# Side-chain substitutions in a minibinder against YbeY

The site on endoribonuclease YbeY from Alcaligenaceae poses a mixed chemical problem. Aromatic and aliphatic side chains lie beside acidic and basic groups, a cluster of histidines and exposed backbone. A binder must cover the nonpolar surface while replacing the hydrogen bonds that nearby polar groups would otherwise make with water.

Target sequence: MTRMIPVELDIQFAVSHPDLTSERITLWVQTAVSEATKAYTDAGLSAPYAQAQFTFRFCDTDEAKALNHQYRDKDYATNVLTFEYGIDATETVSSDIIICISVLEAEALEQKKAFLDHAAHLCIHGVLHALGYDHLDEDEAEEMEGLEIDILQHLAIANPYLG

Starting binder, 64 residues: QESRLPPPFLANLSPEELIELFRERMEWAEERGMEGMPPSLFGERGEYSPEEQRRAWERFLASR

Structure prediction before any mutation:
Amino acid sequence: MTRMIPVELDIQFAVSHPDLTSERITLWVQTAVSEATKAYTDAGLSAPYAQAQFTFRFCDTDEAKALNHQYRDKDYATNVLTFEYGIDATETVSSDIIICISVLEAEALEQKKAFLDHAAHLCIHGVLHALGYDHLDEDEAEEMEGLEIDILQHLAIANPYLG
Amino acid sequence: QESRLPPPFLANLSPEELIELFRERMEWAEERGMEGMPPSLFGERGEYSPEEQRRAWERFLASR
Repeated sequence: MTRMIPVELDIQFAVSHPDLTSERITLWVQTAVSEATKAYTDAGLSAPYAQAQFTFRFCDTDEAKALNHQYRDKDYATNVLTFEYGIDATETVSSDIIICISVLEAEALEQKKAFLDHAAHLCIHGVLHALGYDHLDEDEAEEMEGLEIDILQHLAIANPYLG
Repeated sequence: QESRLPPPFLANLSPEELIELFRERMEWAEERGMEGMPPSLFGERGEYSPEEQRRAWERFLASR
């Protein structure tokens, strides 16, 4: 593990799942931030942030649909919605990450993945977006997916992109 | 330090209250020159052009 940067994490369960705990989410988020920051130092660069502030909110389909309608003009509940606020003058990167539990459960079942494996992947994905990663083109997608795979391997979770 | 995004309140918020909360947080960031992005989705790559992203952001800022 590379240098730990401070992560201020607020976890809100509007909907809960018995296996989805604050301890697990905290571990996933801290691992993602640590590995993303290590990627900068391995490349001889400094991360553009010195600390992170994230809110994770786990919600039902009514909330997910309402937010997706309001902010993306879509009439369905989506799996995750990430509000990225950028980096402030104190070098704090901030984001709010909204995850719909029932969509996550349905996707895990459809993809034949363990619920917690899929949940970890979505949380990590949200963190990487919050840190400035994207997949707008093929090169960015390969970089982001490769980092997701590395983070998940540290958590003993199989590569989600192998099918 | 006034440049830090205020933490959201922990509460059972209605969808309408959450919409208002996220709008206020995006406005707070915009007022401080932070480069906010329109909300993004897992699994949907590159669907927003730069122009669509700007319009979505402007729509959020214009909604009251």

The starting design meets the target through an N-terminal loop, its first helix, a long central loop and part of its second helix. Each round alters the running best, and substitutions always refer to the binder. All structures are computer models, and all effects on binding are predicted from them rather than measured.

## Round 1: I19->V

In the first helix, I19 rests against target Q70 and Y71, with a backbone hydrogen bond to Y71. The valine variant is expected to bind about equally well, and the running best stands. V19 keeps the hydrogen bond and the Q70 contact, suggesting that the lost side-chain contact with Y71 contributes little.

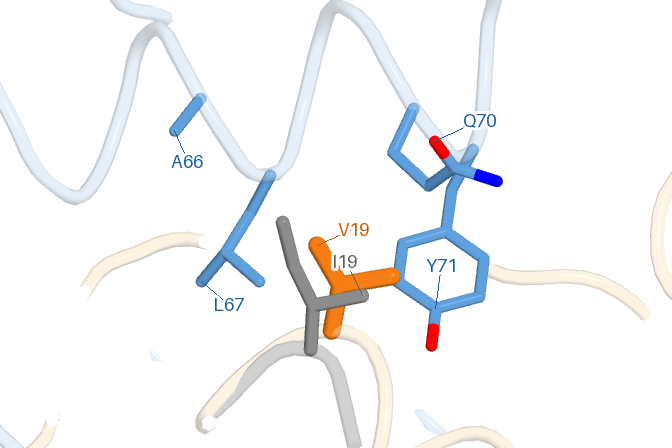
I19->V beside target A66, L67, Q70 and Y71, with the old side chain gray, the new one orange and target residues blue. Each close-up shows one of several predicted models, with close polar atoms joined by dashes; the description keeps to bonds found in a majority of the models.

## Round 2: M26->Y and G36->A

M26, in the first helix, contacts target Y71, F83 and Y85, while loop residue G36 only grazes target E84 and Y85. The pair is computed to be favorable and is carried forward. Y26 lies against F83 and Y85, and A36 against Y85. Either the ring or the added methyl group may cover this aromatic patch better.

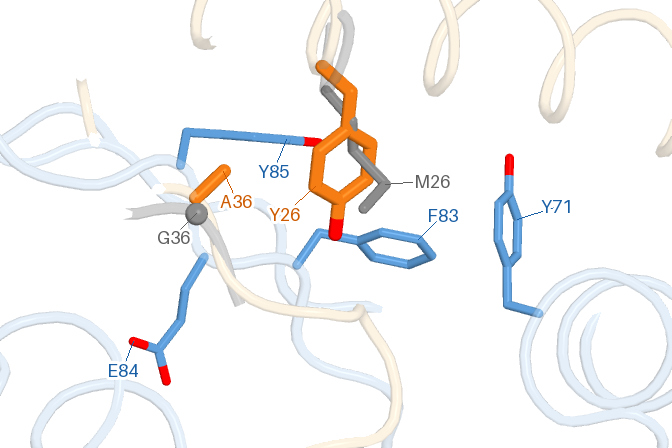
M26->Y and G36->A with target Y71, F83, E84 and Y85.

## Round 3: Y26->R and E44->R

Y26 touches target F83 and Y85, and E44 in the central loop forms a salt bridge with target R72. This variant is expected to be a weaker binder and is dropped. It has no reliably modelled placement. A charge on the aromatic patch and repulsion from R72 are both plausible causes.

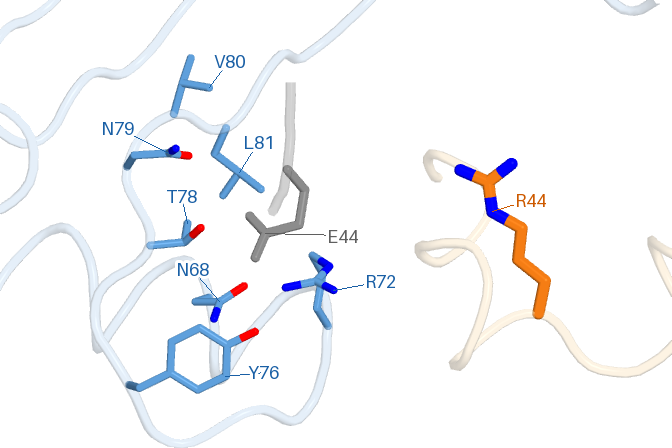
E44->R near target R72, Y76 and T78, with the variant laid onto the earlier design's pose.

## Round 4: M37->Q

Loop residue M37 leans on target E84, and their backbones share a hydrogen bond. Glutamine is computed to be favorable and joins the running best. Q37 makes the same contacts, while the binder shifts, separating its R4 from target E8 and its L5 from target Y85. An amide may suit the acidic neighbor, but the contacts do not explain the gain.

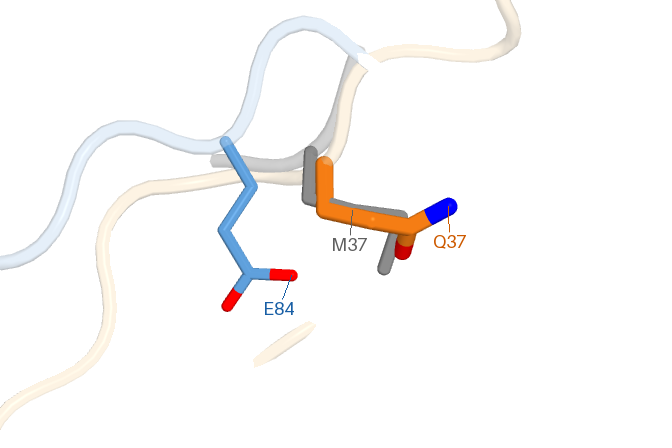
M37->Q beside target E84.

## Round 5: L41->S

L41, in the central loop, lies against target R72. With serine, the design is expected to be a stronger binder and becomes the running best. S41 hydrogen-bonds to target T78 and the backbone of target V80. A small hydroxyl side chain probably satisfies polar groups that leucine cannot.

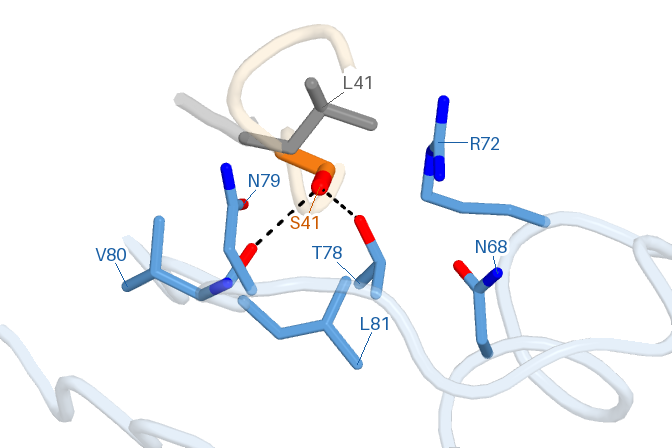
L41->S with target R72, T78, N79 and V80.

## Round 6: S3->G, Q53->D and W57->F

Binder S3, near the N-terminus, and binder Q53 and W57, in the second helix, have no persistent target contacts. Together the substitutions are computed to be favorable, and all are retained. In a shifted pose, D53 pairs with target R72, F57 meets target Y71, and G3 brushes the target loop around A89. Binder R4 and L5 also regain their partners, so no single substitution can take the credit.

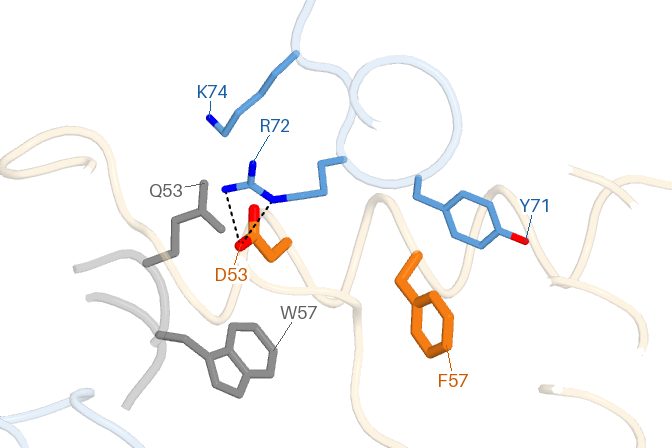
Q53->D and W57->F with target Y71, R72 and K74, with the old binder laid onto the new pose.

## Round 7: L18->F, M34->L and S41->V

L18 in the first helix touches target E63, and loop residue M34 spans target Y85 through D88. S41 hydrogen-bonds to target T78, N79 and V80. A much weaker binder is expected, so the set is discarded. F18 adds contacts with target R57 and L67, but L34 reaches only I87 and D88, and V41 trades its hydrogen bonds for contact with target R72. The missing hydroxyl is a likely contributor, consistent with round 5.

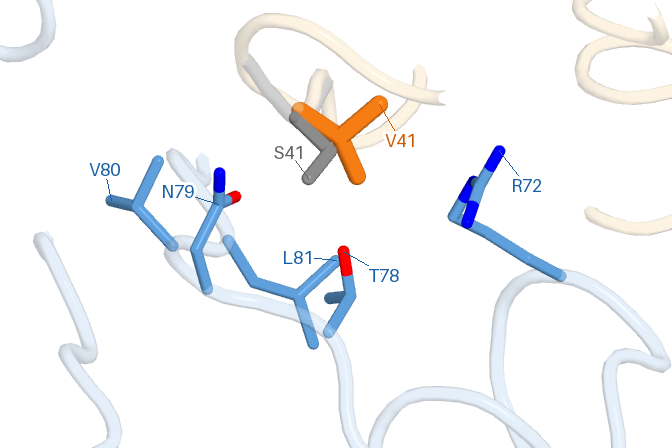
S41->V with target R72, T78, N79 and V80.

## Round 8: M34->V

M34, lying along target Y85, G86, I87 and D88, now changes alone. Valine is computed to be strongly unfavorable and is not kept. V34 touches only G86, and several contacts of the binder's N-terminal loop disappear. Methionine's long, flexible chain appears to follow this stretch better than either branched replacement.

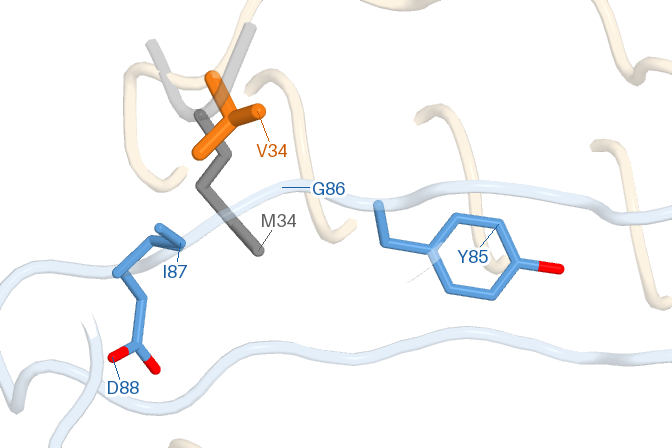
M34->V with target Y85, G86, I87 and D88.

## Round 9: A36->R, Q37->L and E44->D

In the central loop, A36 touches target Y85, Q37 bonds to the backbone of target E84, and E44 engages target R72 and Y76. The variant is expected to be a far weaker binder and is set aside. D44 preserves both polar interactions, but R36 finds no stable partner, L37 lacks the backbone bond, and binder M34 leaves Y85. Disruption around E84 and Y85 is the likelier cause.

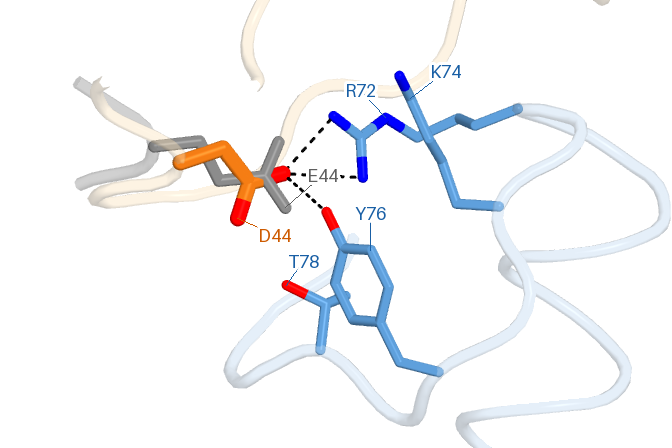
E44->D with target R72, K74, Y76 and T78.

## Round 10: R32->H, S40->R and Y48->W

R32 in the first helix has no lasting target contact. In the central loop, S40 shares a backbone hydrogen bond with target T82, and Y48 touches target L136. The combination is computed to be favorable and becomes the running best. R40 keeps the backbone bond, adds salt bridges to target E84 and D134, and hydrogen-bonds to target H129. H32 remains unengaged and W48 only skims target R72, so arginine's fit to the acidic patch is the likeliest explanation, though it is not tested alone.

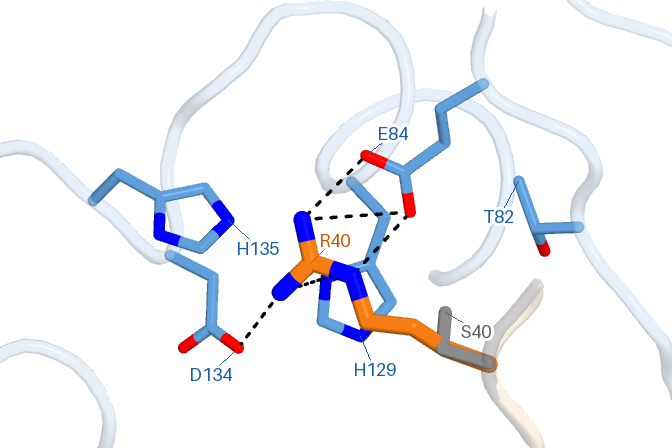
S40->R with target T82, E84, H129, D134 and H135.

## Round 11: L5->G, L10->F and F60->Y

In the N-terminal loop, L5 contacts target Y85 and D88, and L10 contacts target Q12, T55 and R57. F60 in the second helix covers target Q70 and Y71. The result is computed to be highly unfavorable, leaving the running best unchanged. Y60 gains a hydrogen bond to Y71, but G5 disengages and F10 makes only glancing contact. Loosening of the N-terminal loop probably outweighs the new bond.

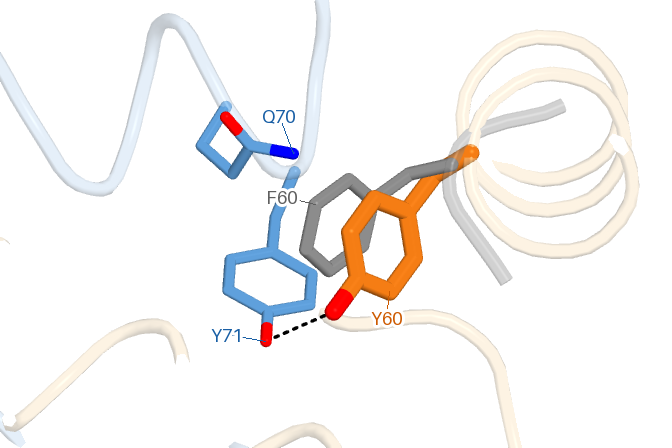
F60->Y with target Q70 and Y71.

## Round 12: L18->A

L18 extends from the first helix to target R57 and E63. Alanine is expected to give a weaker binder, so leucine stays. A18 hardly reaches target E63 and L67. Leucine probably covers the nonpolar stems of the charged side chains, although round 7 gives no evidence that still more bulk helps.

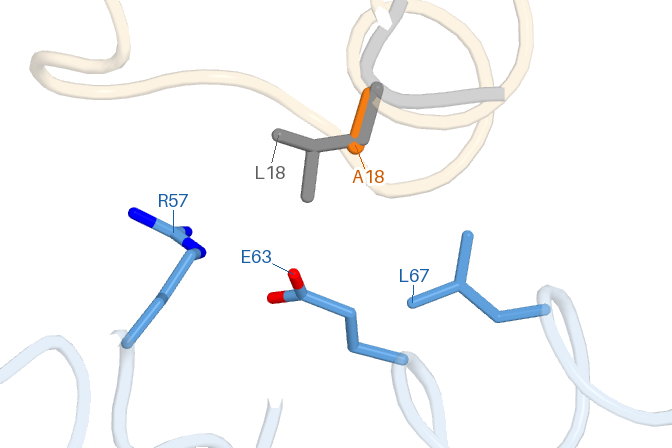
L18->A with target R57, E63 and L67.

## Round 13: G3->Y, A36->K and P39->E

These loop residues all touch the target: G3 bonds to the backbone of A89, A36 meets Y85, and P39 sits against Y71 and F83. The set is computed to be very unfavorable and is rejected. No dependable pose emerges. Placing charges against the aromatic patch may be costly, as may losing glycine's flexibility.

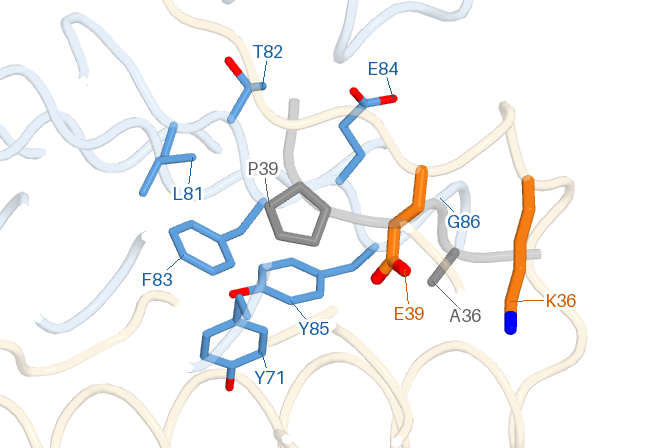
P39->E and A36->K near target Y71, F83, E84 and Y85, with the variant laid onto the earlier design's pose.

## Round 14: P15->Y and Y26->L

In the first helix, P15 touches target E63. Y26 now contacts target Y71, F83 and Y85 and hydrogen-bonds to the backbone of target E84. The variant is expected to be a much weaker binder and is not adopted. Y15 spreads over target D62, E63 and A66, while L26 keeps the aromatic neighbors without the hydrogen bond. That loss may matter, but binder F57 also leaves Y71.

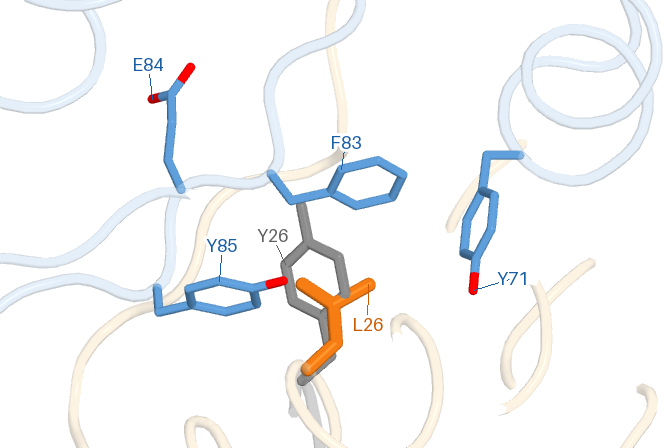
Y26->L with target Y71, F83, E84 and Y85.

## Round 15: P8->Y, Y26->I and R40->K

P8 in the N-terminal loop touches target T55. Y26 covers the aromatic patch, and R40 links target E84, D134 and H129. These substitutions are computed to be unfavorable, and the running best holds. Y8 hydrogen-bonds to target D96, but I26 loses F83 and the E84 backbone bond. K40 keeps the E84 salt bridge without the D134 bridge or H129 hydrogen bond. Either loss, or a looser N-terminal loop, could be responsible.

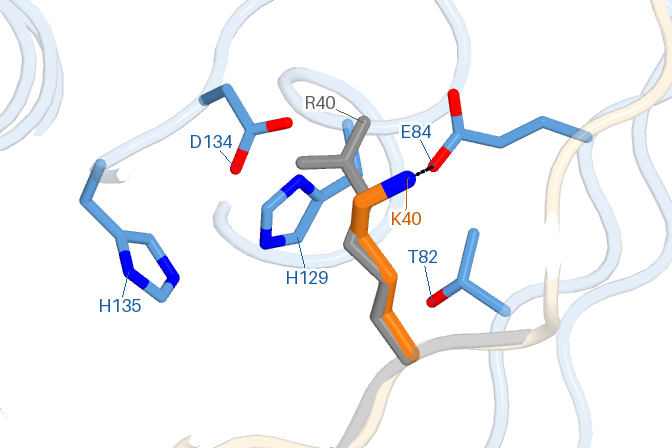
R40->K with target T82, E84, H129, D134 and H135.

## Round 16: F57->V

Binder F57 projects from the second helix onto target Y71. The valine design is expected to be a weaker binder and is dropped. V57 has no consistent contact, and binder A56 loses target D73. Phenylalanine seems to fit where valine falls short and the original tryptophan did not settle.

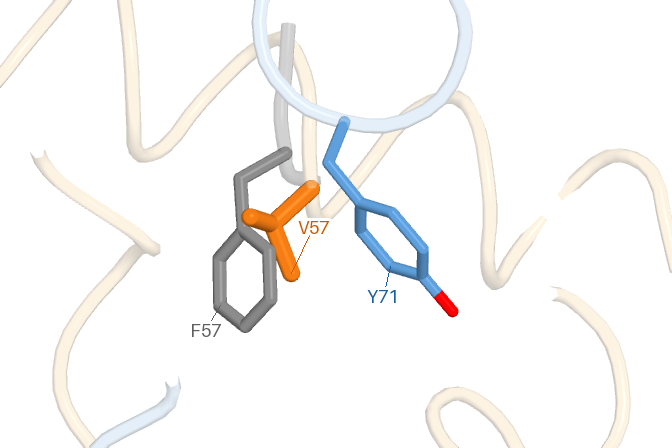
F57->V beside target Y71.

## Round 17: E52->N

E52 in the second helix forms a salt bridge with target K74. Asparagine is computed to be roughly neutral, and glutamate remains. N52 has no regular partner, so the bridge probably adds little, as is common for ion pairs exposed to water.

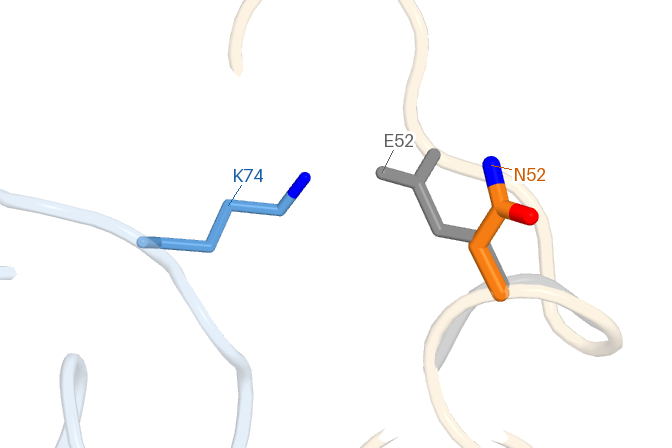
E52->N beside target K74.

## Round 18: D53->N

Neighboring D53 forms a salt bridge with target R72. Little change in binding is expected with asparagine, and the running best keeps aspartate. N53 hydrogen-bonds to R72, suggesting that a neutral partner suffices.

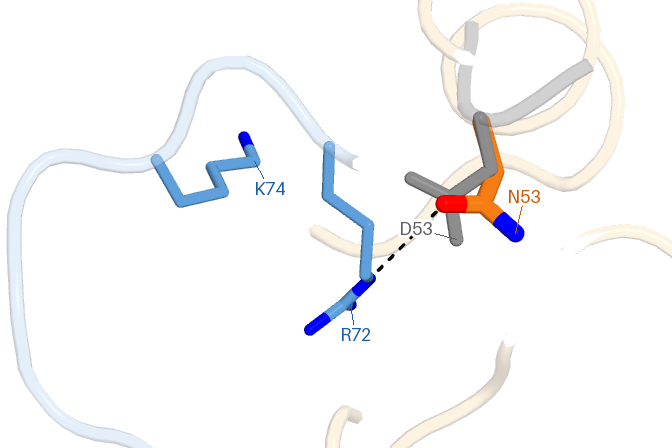
D53->N with target R72 and K74.

## Round 19: F22->S, M34->V and D53->E

F22 in the first helix nestles among target L67, Y71, F83, D96 and I98. M34 spans target Y85 through D88, and D53 pairs with target R72. The combination is computed to be strongly unfavorable and is discarded. Its position on the target is uncertain. Serine would leave a largely hydrophobic pocket unfilled, but M34->V alone already carries a large predicted penalty.

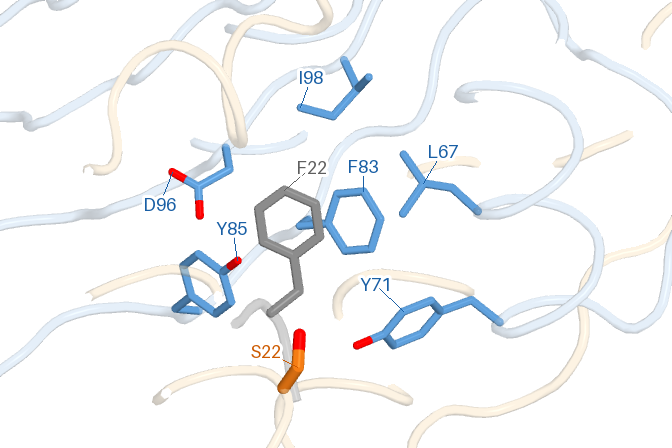
F22->S with target L67, Y71, F83, Y85, D96 and I98, with the variant laid onto the earlier design's pose.

## The final design

The best design is that of round 10, carrying S3->G, M26->Y, R32->H, G36->A, M37->Q, S40->R, L41->S, Y48->W, Q53->D and W57->F. It is expected to be a far stronger binder than the starting design, and its interface is modelled with confidence.

Final sequence: QEGRLPPPFLANLSPEELIELFRERYEWAEEHGMEAQPPRSFGERGEWSPEEDRRAFERFLASR

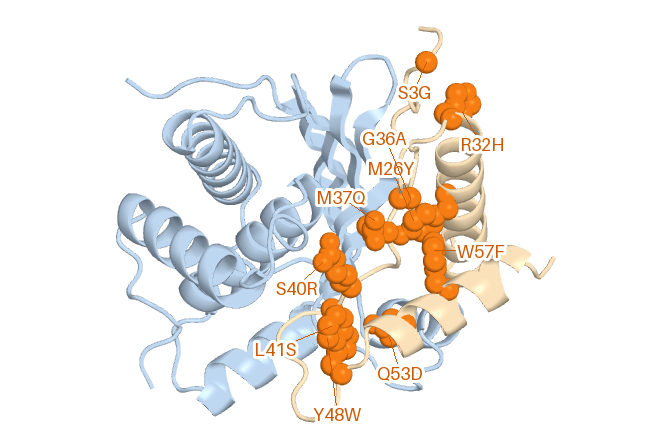
The final complex, with the target pale blue, the binder pale orange and side chains that differ from the start as orange spheres.

## What the target wants from a binder

The predictions favor nonpolar cover over target Y71, F83 and Y85, supplied by binder F22, Y26, A36, P39, F57 and F60. Tyrosine at position 26 can also hydrogen-bond to the target backbone. Around this core, single substitutions support a long, unbranched methionine at 34, leucine over alanine at 18, and phenylalanine over valine at 57.

In the binder's central loop, the predictions favor polar residues: glutamine at 37, a small hydroxyl at 41 and, less directly, arginine at 40 facing target E84 and D134. Binder F42 contacts target H121, L122 and H125 but is never varied. Positions 19, 52 and 53 tolerate the conservative single changes tried.

The changes to avoid are branched residues at binder position 34 and nonpolar ones at 41. On evidence from combined substitutions only, the predictions also disfavor charges at 26, 36 or 39, a positive residue at 44 facing target R72, shrinking F22, and disturbing the N-terminal leucines L5 and L10.